The target is a DUF2185 domain-containing protein, and the binder is a nanobody.

Target sequence: MSNDWAFAEPQTHAVVTLKQITEGEAPILLVFHEKSDGDWLFLDGGPFSVEEASLVPFQTIATLDPSIVELAKLPPGWTAKRSARGEPWQCSPSKELPEA

Starting nanobody, with residues numbered sequentially along the chain: QVQLQESGGGLVQPGGSLRLSCAASGRSFSSLGMGWFRQAPGKGREFVASIVVRLGSIDYTDSVKGRFTISRDNAKNTMYLQMNNLKPEDTATYYCARFSFKGPITGPESYDHWGQGTQVTVSS

In silico complex, binder last:
Amino acid sequence: MSNDWAFAEPQTHAVVTLKQITEGEAPILLVFHEKSDGDWLFLDGGPFSVEEASLVPFQTIATLDPSIVELAKLPPGWTAKRSARGEPWQCSPSKELPEA
Amino acid sequence: QVQLQESGGGLVQPGGSLRLSCAASGRSFSSLGMGWFRQAPGKGREFVASIVVRLGSIDYTDSVKGRFTISRDNAKNTMYLQMNNLKPEDTATYYCARFSFKGPITGPESYDHWGQGTQVTVSS
């Protein structure tokens, strides 16, 4: 019997990522766990447009990069960054976005 | 169980200003994408503006560019639409909505949660 899923959300929980990440062209380097809706975002740290963003099951991200399990206890409202795959995550409270 | 509530509509003369608010209750505020739509009687919902947080991607329909400004306050889980230089053709019910990441940002079918609407009337 397996119970090794580390996240509070189910494996089928939808999370946001980028097409370049799901296609294997960019690593996951920037992760947001948002306070407002508990959203998870798995990004490559570069710019993106809405057309590059997509929803995938959480388990898809974990399969693509098993090191994200290190972030299972990242609280809502926190951000994790790293310089490259294989480097340690640096976690901090997420910065507020400016009001226009 | 996303709940969105618009406020700030009203009656205003041409050239006037209004500021609409879209407040989310509970954990219903989307971290990436929110939008404003409007609907005049007898017409479909028309895209007005959208904001994608984290990279600040902001889009407007052509007829409101330079007059309307979308913004958000993450501490309050609130999105705003500042409407300046209002014209009679801006008269409509205004809705806020959460982008689903399924479809184009300008299409109402791409939004999965909607507020109840607030009326904006611009008349002399």

Nothing here was measured in a binding experiment: the structures and the effects of each change all come from a structure prediction model.

The first mutant carried F29S + L32F + F99W + I105L, two replacements in CDR1 and two in CDR3. Compared with the starting design it showed a large predicted gain, and all four replacements were carried forward. The starting design had no reliable modelled pose, so its old contacts cannot be described. In the new model, the binder's Phe32 sat among the target's Val16, Leu41, Phe48 and Ala53, while Trp99 and Leu105 both lay against the target's Val50. Ser29 only grazed Asp37. The gain probably reflects large nonpolar side chains meeting a nonpolar surface, though the four effects cannot be separated.

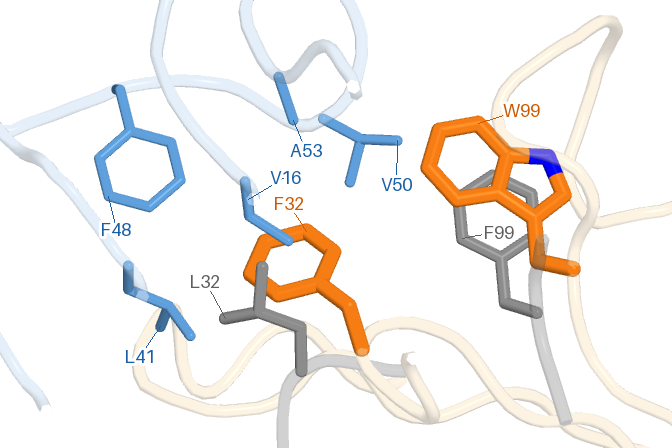
Close-up of L32F and F99W, with the old side chains in gray, the new ones in orange and the target's Val16, Leu41, Phe48, Val50 and Ala53 in blue. These views use one predicted model apiece and draw its polar contacts as dashes; the description keeps to bonds found in a majority of the models.

Next came S29F + V53W + W99F + L105I, which undid three of those replacements and added one in CDR2. Its predicted effect was negative, so the best design so far stood. Phe99 and Ile105 still reached the target's Val50, and Trp53 found Leu97, where Val53 had only brushed Glu34. But the pose shifted: the binder's Ser30 lost its hydrogen bond to Asp39, and its Leu55 lost contact with Ser49 and Val50. Those losses may outweigh what the tryptophan added.

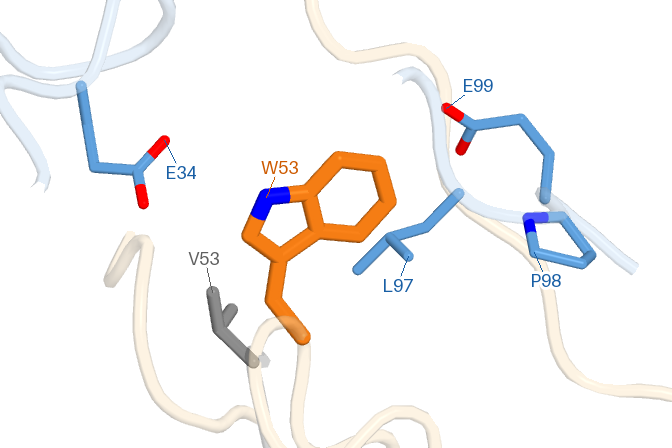
Close-up of V53W, with the target's Glu34, Leu97, Pro98 and Glu99.

S28G + S57R changed one residue in CDR1 and one in CDR2. Predicted binding was essentially unchanged, and neither replacement was kept. Ser28 had lightly touched the target's His13 and Asp37, and Ser57 its Val50; Gly28 and Arg57 made no lasting contact. A few neighboring contacts disappeared too, including that of the binder's Leu55 with Ser49. The small effect suggests that neither serine contributed much.

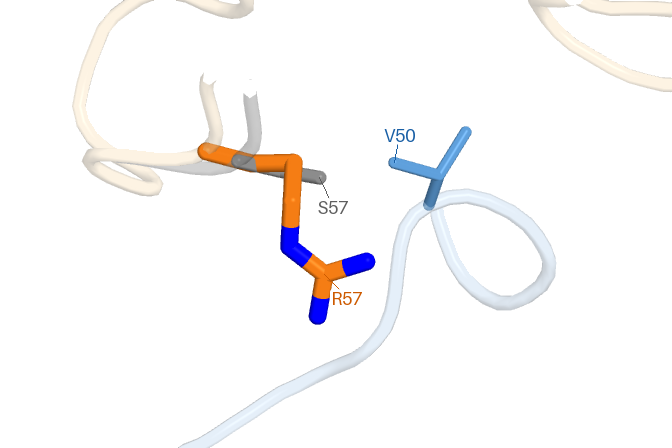
Close-up of S57R, with the target's Val50.

The S29T + F101I mutant was a far poorer predicted binder than the best design so far, and it was dropped. In that best design, Phe101 in CDR3 lay against the target's Val16, Ala53, Ser54 and Leu55. The mutant had no dependable pose, so its own contacts are unknown. Isoleucine is nonpolar but lacks the flat aromatic ring, which may matter here; the threonine was not tested separately.

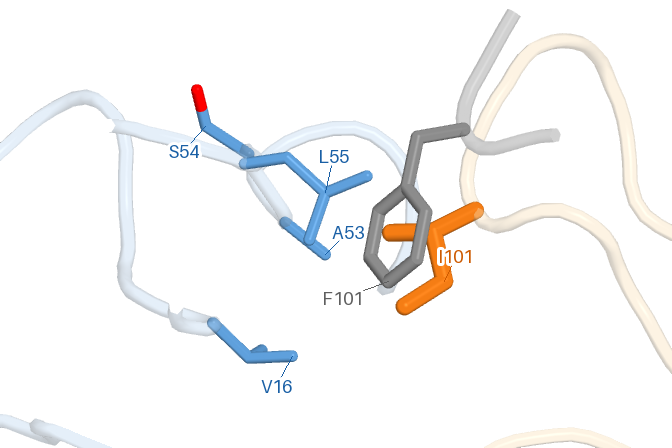
Close-up of F101I, with the target's Val16, Ala53, Ser54 and Leu55.

S29T + F32Y + L55F + S57L spread four replacements over CDR1 and CDR2. Predicted binding was much weaker, and the best design so far was retained. Phe32 had been surrounded by the target's Val16, Leu41, Phe48 and Ala53, and the binder's Leu55 had rested on Phe48, Ser49 and Val50. Once more the model gave no trustworthy placement. Tyrosine would bring a polar hydroxyl to a mostly nonpolar site, a possible cost, but any of the four could be responsible.

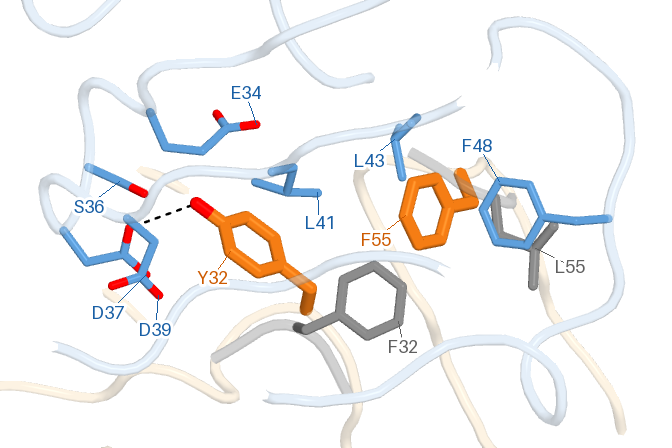
Close-up of F32Y and L55F, with the target's Glu34, Ser36, Asp37, Asp39, Leu41, Leu43 and Phe48.

A smaller combination, F32Y + L55I, again produced a large predicted loss and was not carried forward. The old contacts at stake were the same: Phe32 in its nonpolar surroundings and the binder's Leu55 beside Phe48, Ser49 and Val50. Isoleucine is as nonpolar as leucine but differently branched, so the fit may have suffered at either position. With no confident model of the mutant, the two cannot be told apart.

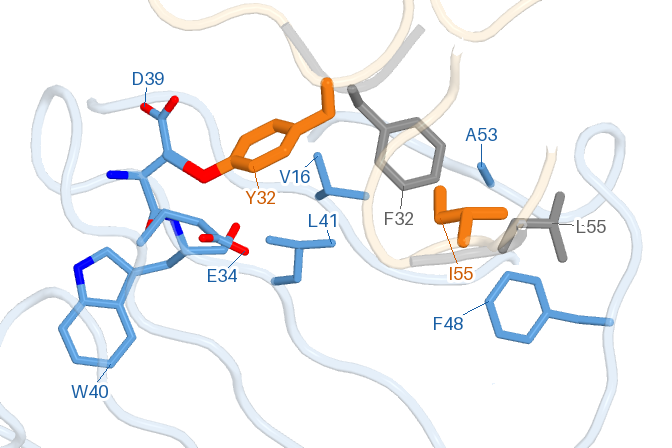
Close-up of F32Y and L55I, with the target's Val16, Glu34, Asp39, Trp40, Leu41, Phe48 and Ala53.

With S29H + F101Y, predicted binding was weaker, though the pose survived; the best design so far kept its place. His29 gained contact with the target's Ala14, where Ser29 had merely grazed Asp37. Tyr101 still met Val16 and Leu55 but no longer Ala53 or Ser54, and the binder's Phe32 lost Phe48. The added hydroxyl on Tyr101 may fit poorly against this largely nonpolar patch.

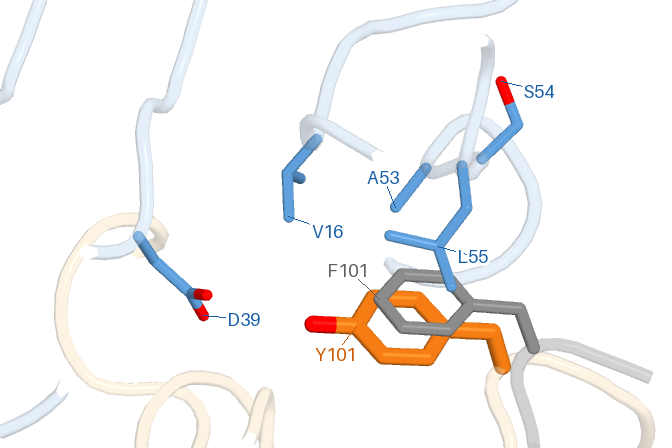
Close-up of F101Y, with the target's Val16, Asp39, Ala53, Ser54 and Leu55.

V53W + G107S left predicted binding about where it was, so the best design so far did not change. Trp53 exchanged Val53's faint touch on Glu34 for a fuller contact with the target's Leu97. Position 107 had no steady contact before or after. Nearby, the binder's Asn74 gained a hydrogen bond to Ser36 but gave up Leu97, and Leu55 lost Ser49. The gains and losses appear to have roughly cancelled.

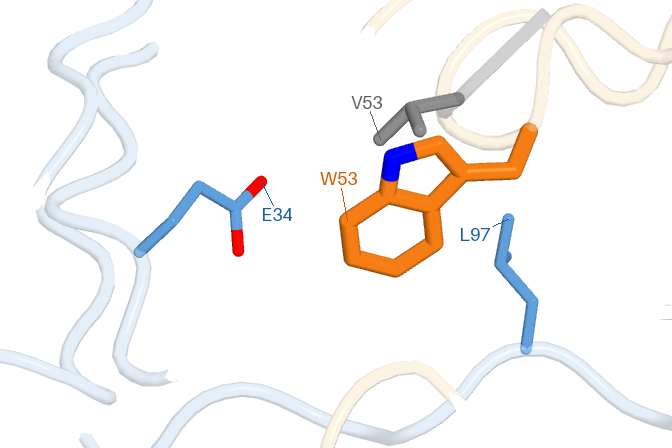
Close-up of V53W, with the target's Glu34 and Leu97.

The mutant S29R + L105D was a much poorer predicted binder and was set aside. Ser29 had been close to the target's Asp37, while Leu105 had packed against Val50. No reliable pose emerged. An acidic side chain is poorly suited to a nonpolar partner such as Val50, which makes L105D the likelier problem, since an arginine near an aspartate should be tolerable on charge alone.

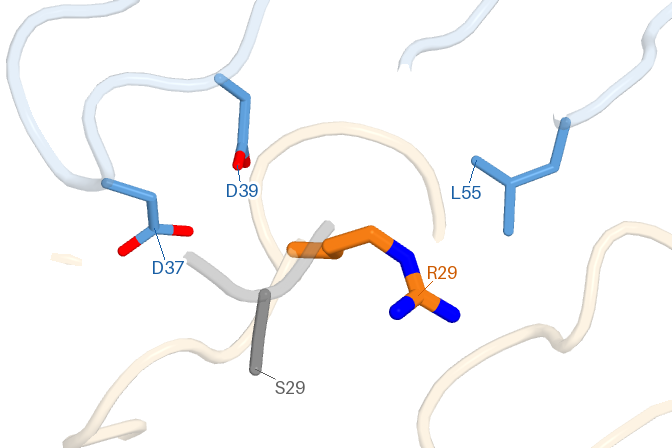
Close-up of S29R, with the target's Asp37, Asp39 and Leu55.

S28G + V53P gave a predicted gain over the best design so far, and both replacements were carried forward. Gly28 kept only a light touch on the target's His13. Pro53 grazed Leu97 instead of Glu34, and the neighboring Arg54 now lay against Leu97 as well. A hydrogen bond from the backbone of the binder's Asn74 to Ser36 was lost. Proline's rigidity may help hold CDR2 in a useful shape, but the pair was not separated.

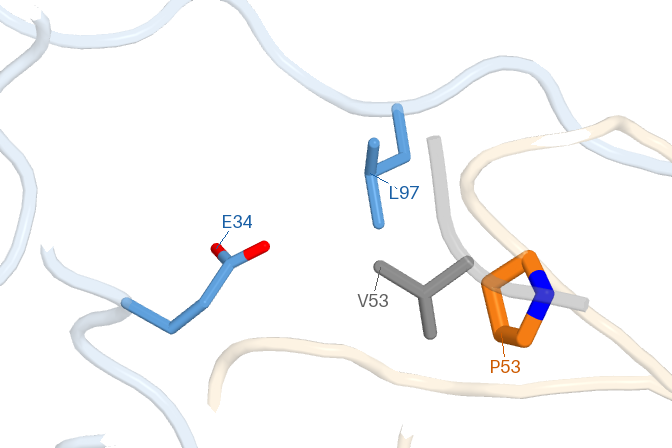
Close-up of V53P, with the target's Glu34 and Leu97.

On that new background, P53G + W99Y caused a large predicted loss and was rejected. Pro53 had made only slight contact with the target's Leu97, whereas Trp99 had packed on Val50. The mutant's pose was too uncertain to show what replaced those contacts. Glycine is more flexible than proline, and tyrosine is smaller and more polar than tryptophan; either change could have contributed.

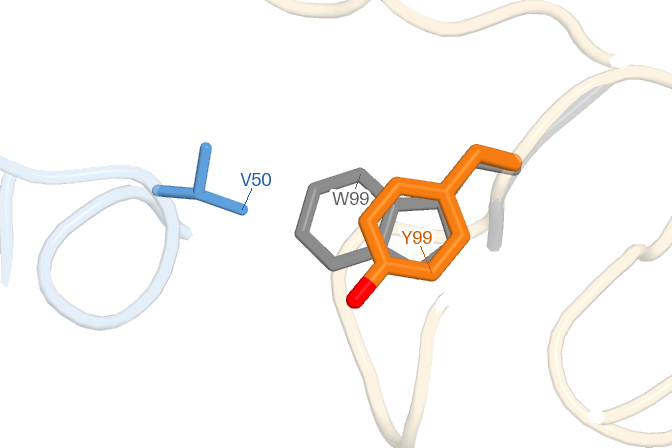
Close-up of W99Y near the target's Val50, with the variant laid onto the earlier design's pose.

F32Y + F101W altered two aromatic residues, one in CDR1 and one in CDR3. Predicted binding fell sharply, and the best design so far stayed in place. Both phenylalanines had contacted the target's Val16 and Ala53; Phe32 also met Leu41 and Phe48, and Phe101 also met Ser54 and Leu55. Although both substitutes are aromatic, the larger tryptophan and the more polar tyrosine may not fit. No confident pose was available to confirm this.

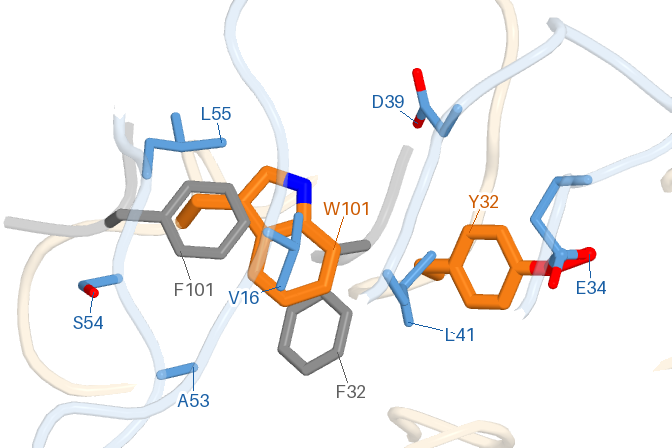
Close-up of F101W and F32Y, with the target's Val16, Glu34, Asp39, Leu41, Ala53, Ser54 and Leu55.

For S31D + F32L + F101Y + L105F, the predicted effect was strongly negative, and nothing was kept. Ser31 had used its backbone to hydrogen-bond with the target's Asp37. The other three positions had supplied nonpolar contacts, with Leu105 on Val50. The model could not settle on a pose. Placing a negative charge at position 31, close to an aspartate, is one plausible source of trouble among four.

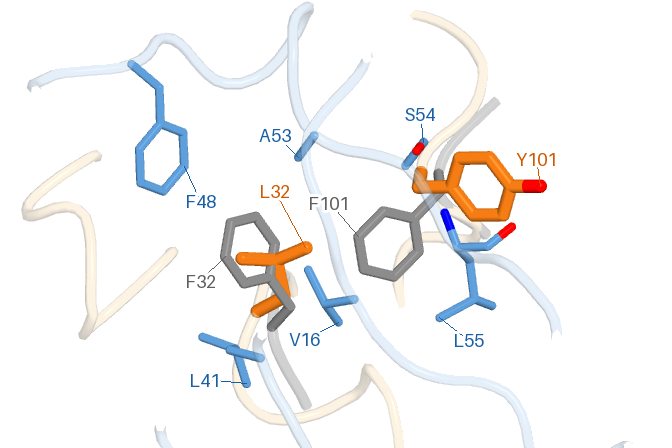
Close-up of F101Y and F32L, with the target's Val16, Leu41, Phe48, Ala53, Ser54 and Leu55 and the variant laid onto the earlier design's pose.

S30Y + F32L + R54Y + I58F also made for a far poorer predicted binder, leaving the best design so far untouched. Beforehand, Ser30 had hydrogen-bonded to the target's Asp39, Ile58 had packed on Ala100, and Arg54 had formed a salt bridge with Glu34 while lying against the target's Phe32, Leu41 and Leu97. Tyrosine cannot replace that salt bridge, which may explain part of the loss. The mutant's contacts could not be modelled with confidence.

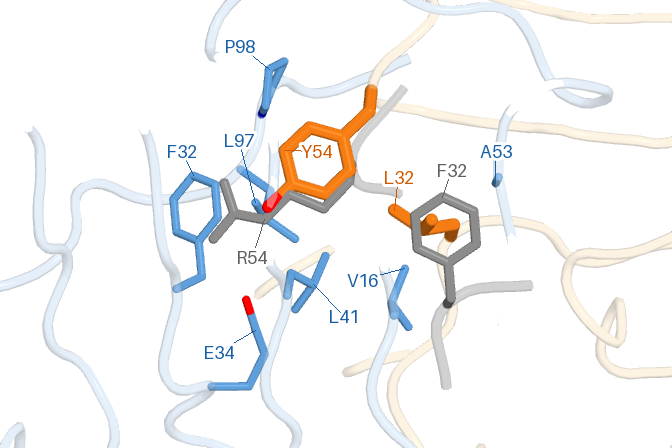
Close-up of R54Y and F32L, with the target's Val16, Phe32, Glu34, Leu41, Ala53, Leu97 and Pro98.

In S29D + F101M, one CDR1 and one CDR3 residue changed, with a large predicted loss; the mutant was discarded. Ser29 had brushed the target's Asp37 and Asp39, and Phe101 had covered Val16, Ala53, Ser54 and Leu55. Asp29 would put like charges near each other, a likely penalty, while methionine gives up the aromatic ring. Without a dependable pose, their shares remain unknown.

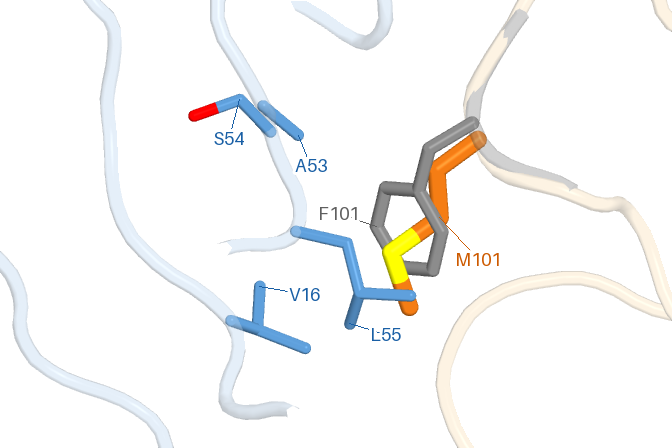
Close-up of F101M, with the target's Val16, Ala53, Ser54 and Leu55 and the variant laid onto the earlier design's pose.

R54H + I58F + F101A + L105I weakened predicted binding greatly, and the best design so far remained the reference. The replacements touched Arg54's salt bridge with Glu34, Ile58's contact with Ala100, Phe101's broad nonpolar contact and Leu105's packing on Val50. Alanine removes most of the side chain at 101, so lost contact there is a reasonable suspect. The mutant had no trustworthy pose with which to check.

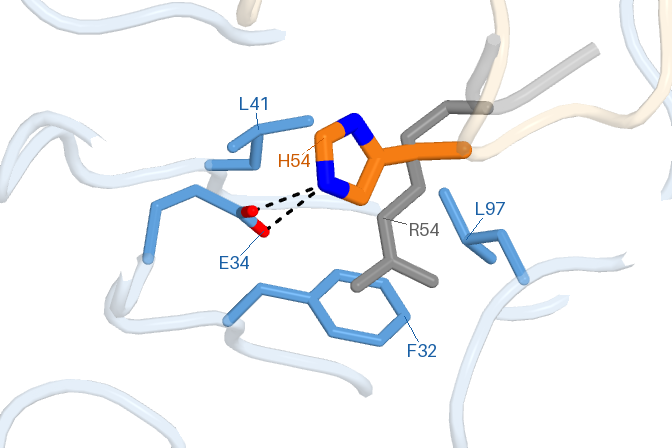
Close-up of R54H, with the target's Phe32, Glu34, Leu41 and Leu97.

G28S + S29F + W99Y + G107S brought another large predicted loss, and none of it was carried forward. This time the pose was readable, but shifted. Tyr99 still packed on the target's Val50, and Phe29 only grazed Asp37. Ser28 lost the light touch on His13, and position 107 stayed out of contact. Elsewhere, Ser30 lost its hydrogen bond to Asp39 and Phe101 its contact with Ser54. These changes seem modest beside the size of the loss, so the contacts do not fully explain it.

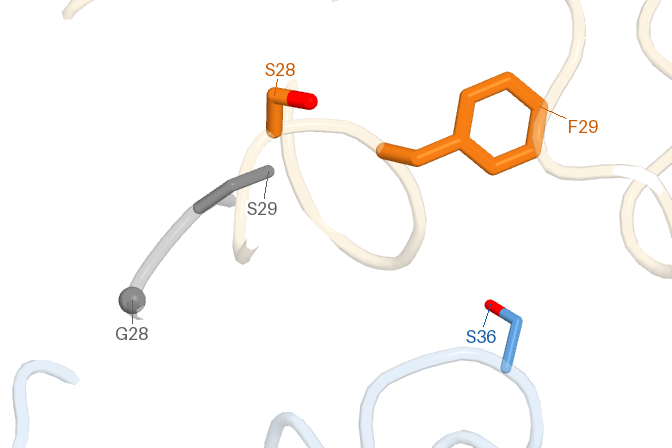
Close-up of S29F and G28S near the target's Ser36, with the old binder laid onto the new pose.

S29P + I58T was a better predicted binder than the best design so far, and both replacements were adopted. Pro29 packed on the target's Leu55, where Ser29 had only brushed Asp37 and Asp39. Thr58 kept the contact with Ala100 that Ile58 had made. The new nonpolar contact at position 29 may account for the gain, although the two replacements were not tested apart.

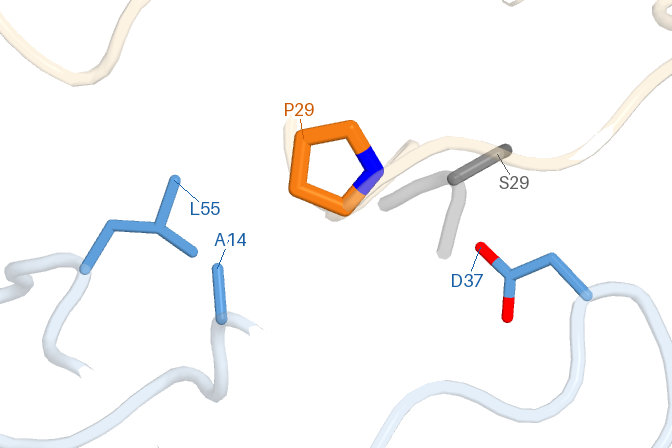
Close-up of S29P, with the target's Ala14, Asp37 and Leu55.

That mutant is the best design overall, with a large predicted gain over the start: QVQLQESGGGLVQPGGSLRLSCAASGRGPSSFGMGWFRQAPGKGREFVASIVPRLGSTDYTDSVKGRFTISRDNAKNTMYLQMNNLKPEDTATYYCARWSFKGPLTGPESYDHWGQGTQVTVSS

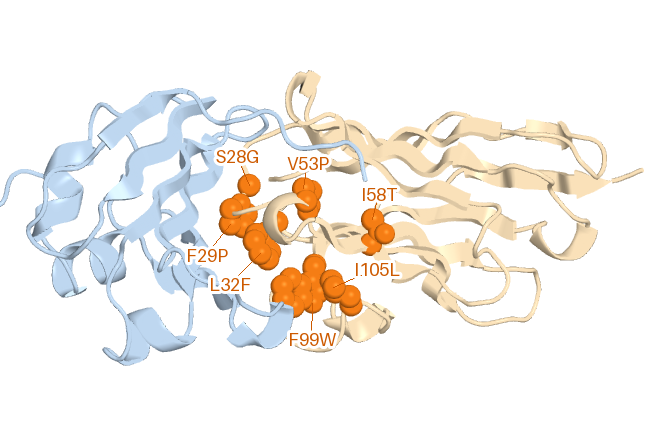
The whole final complex, with the target in pale blue, the binder in pale orange and the side chains that differ from the start as orange spheres.

For this target, the predictions favor a nonpolar core framed by polar contacts. Binder positions 32 and 101 carry much of that core, and phenylalanine is favored at both. Every mutant that replaced either one lost predicted binding, including those with tyrosine, though always alongside other changes. Trp99 and Leu105 serve Val50. Phenylalanine with isoleucine kept that contact in a weaker mutant, so contact alone is not enough, and an acid at 105 looks unwise. Leucine is the safer choice at 55, where phenylalanine and isoleucine appeared only in losing combinations.

Around the core, Arg54 suits Glu34 and its nonpolar neighbors, while Ser30 and the backbone of Ser31 reach Asp39 and Asp37. Added negative charge near these acids is best avoided, although no mutant isolated its cost. Proline is favored at 29 and 53, with glycine at 28 and threonine at 58, but each arrived in a pair, so its own share is unknown. Positions 57 and 107 offer little sign of leverage: arginine at 57 and serine at 107 each appeared in a mutant with nearly unchanged predicted binding.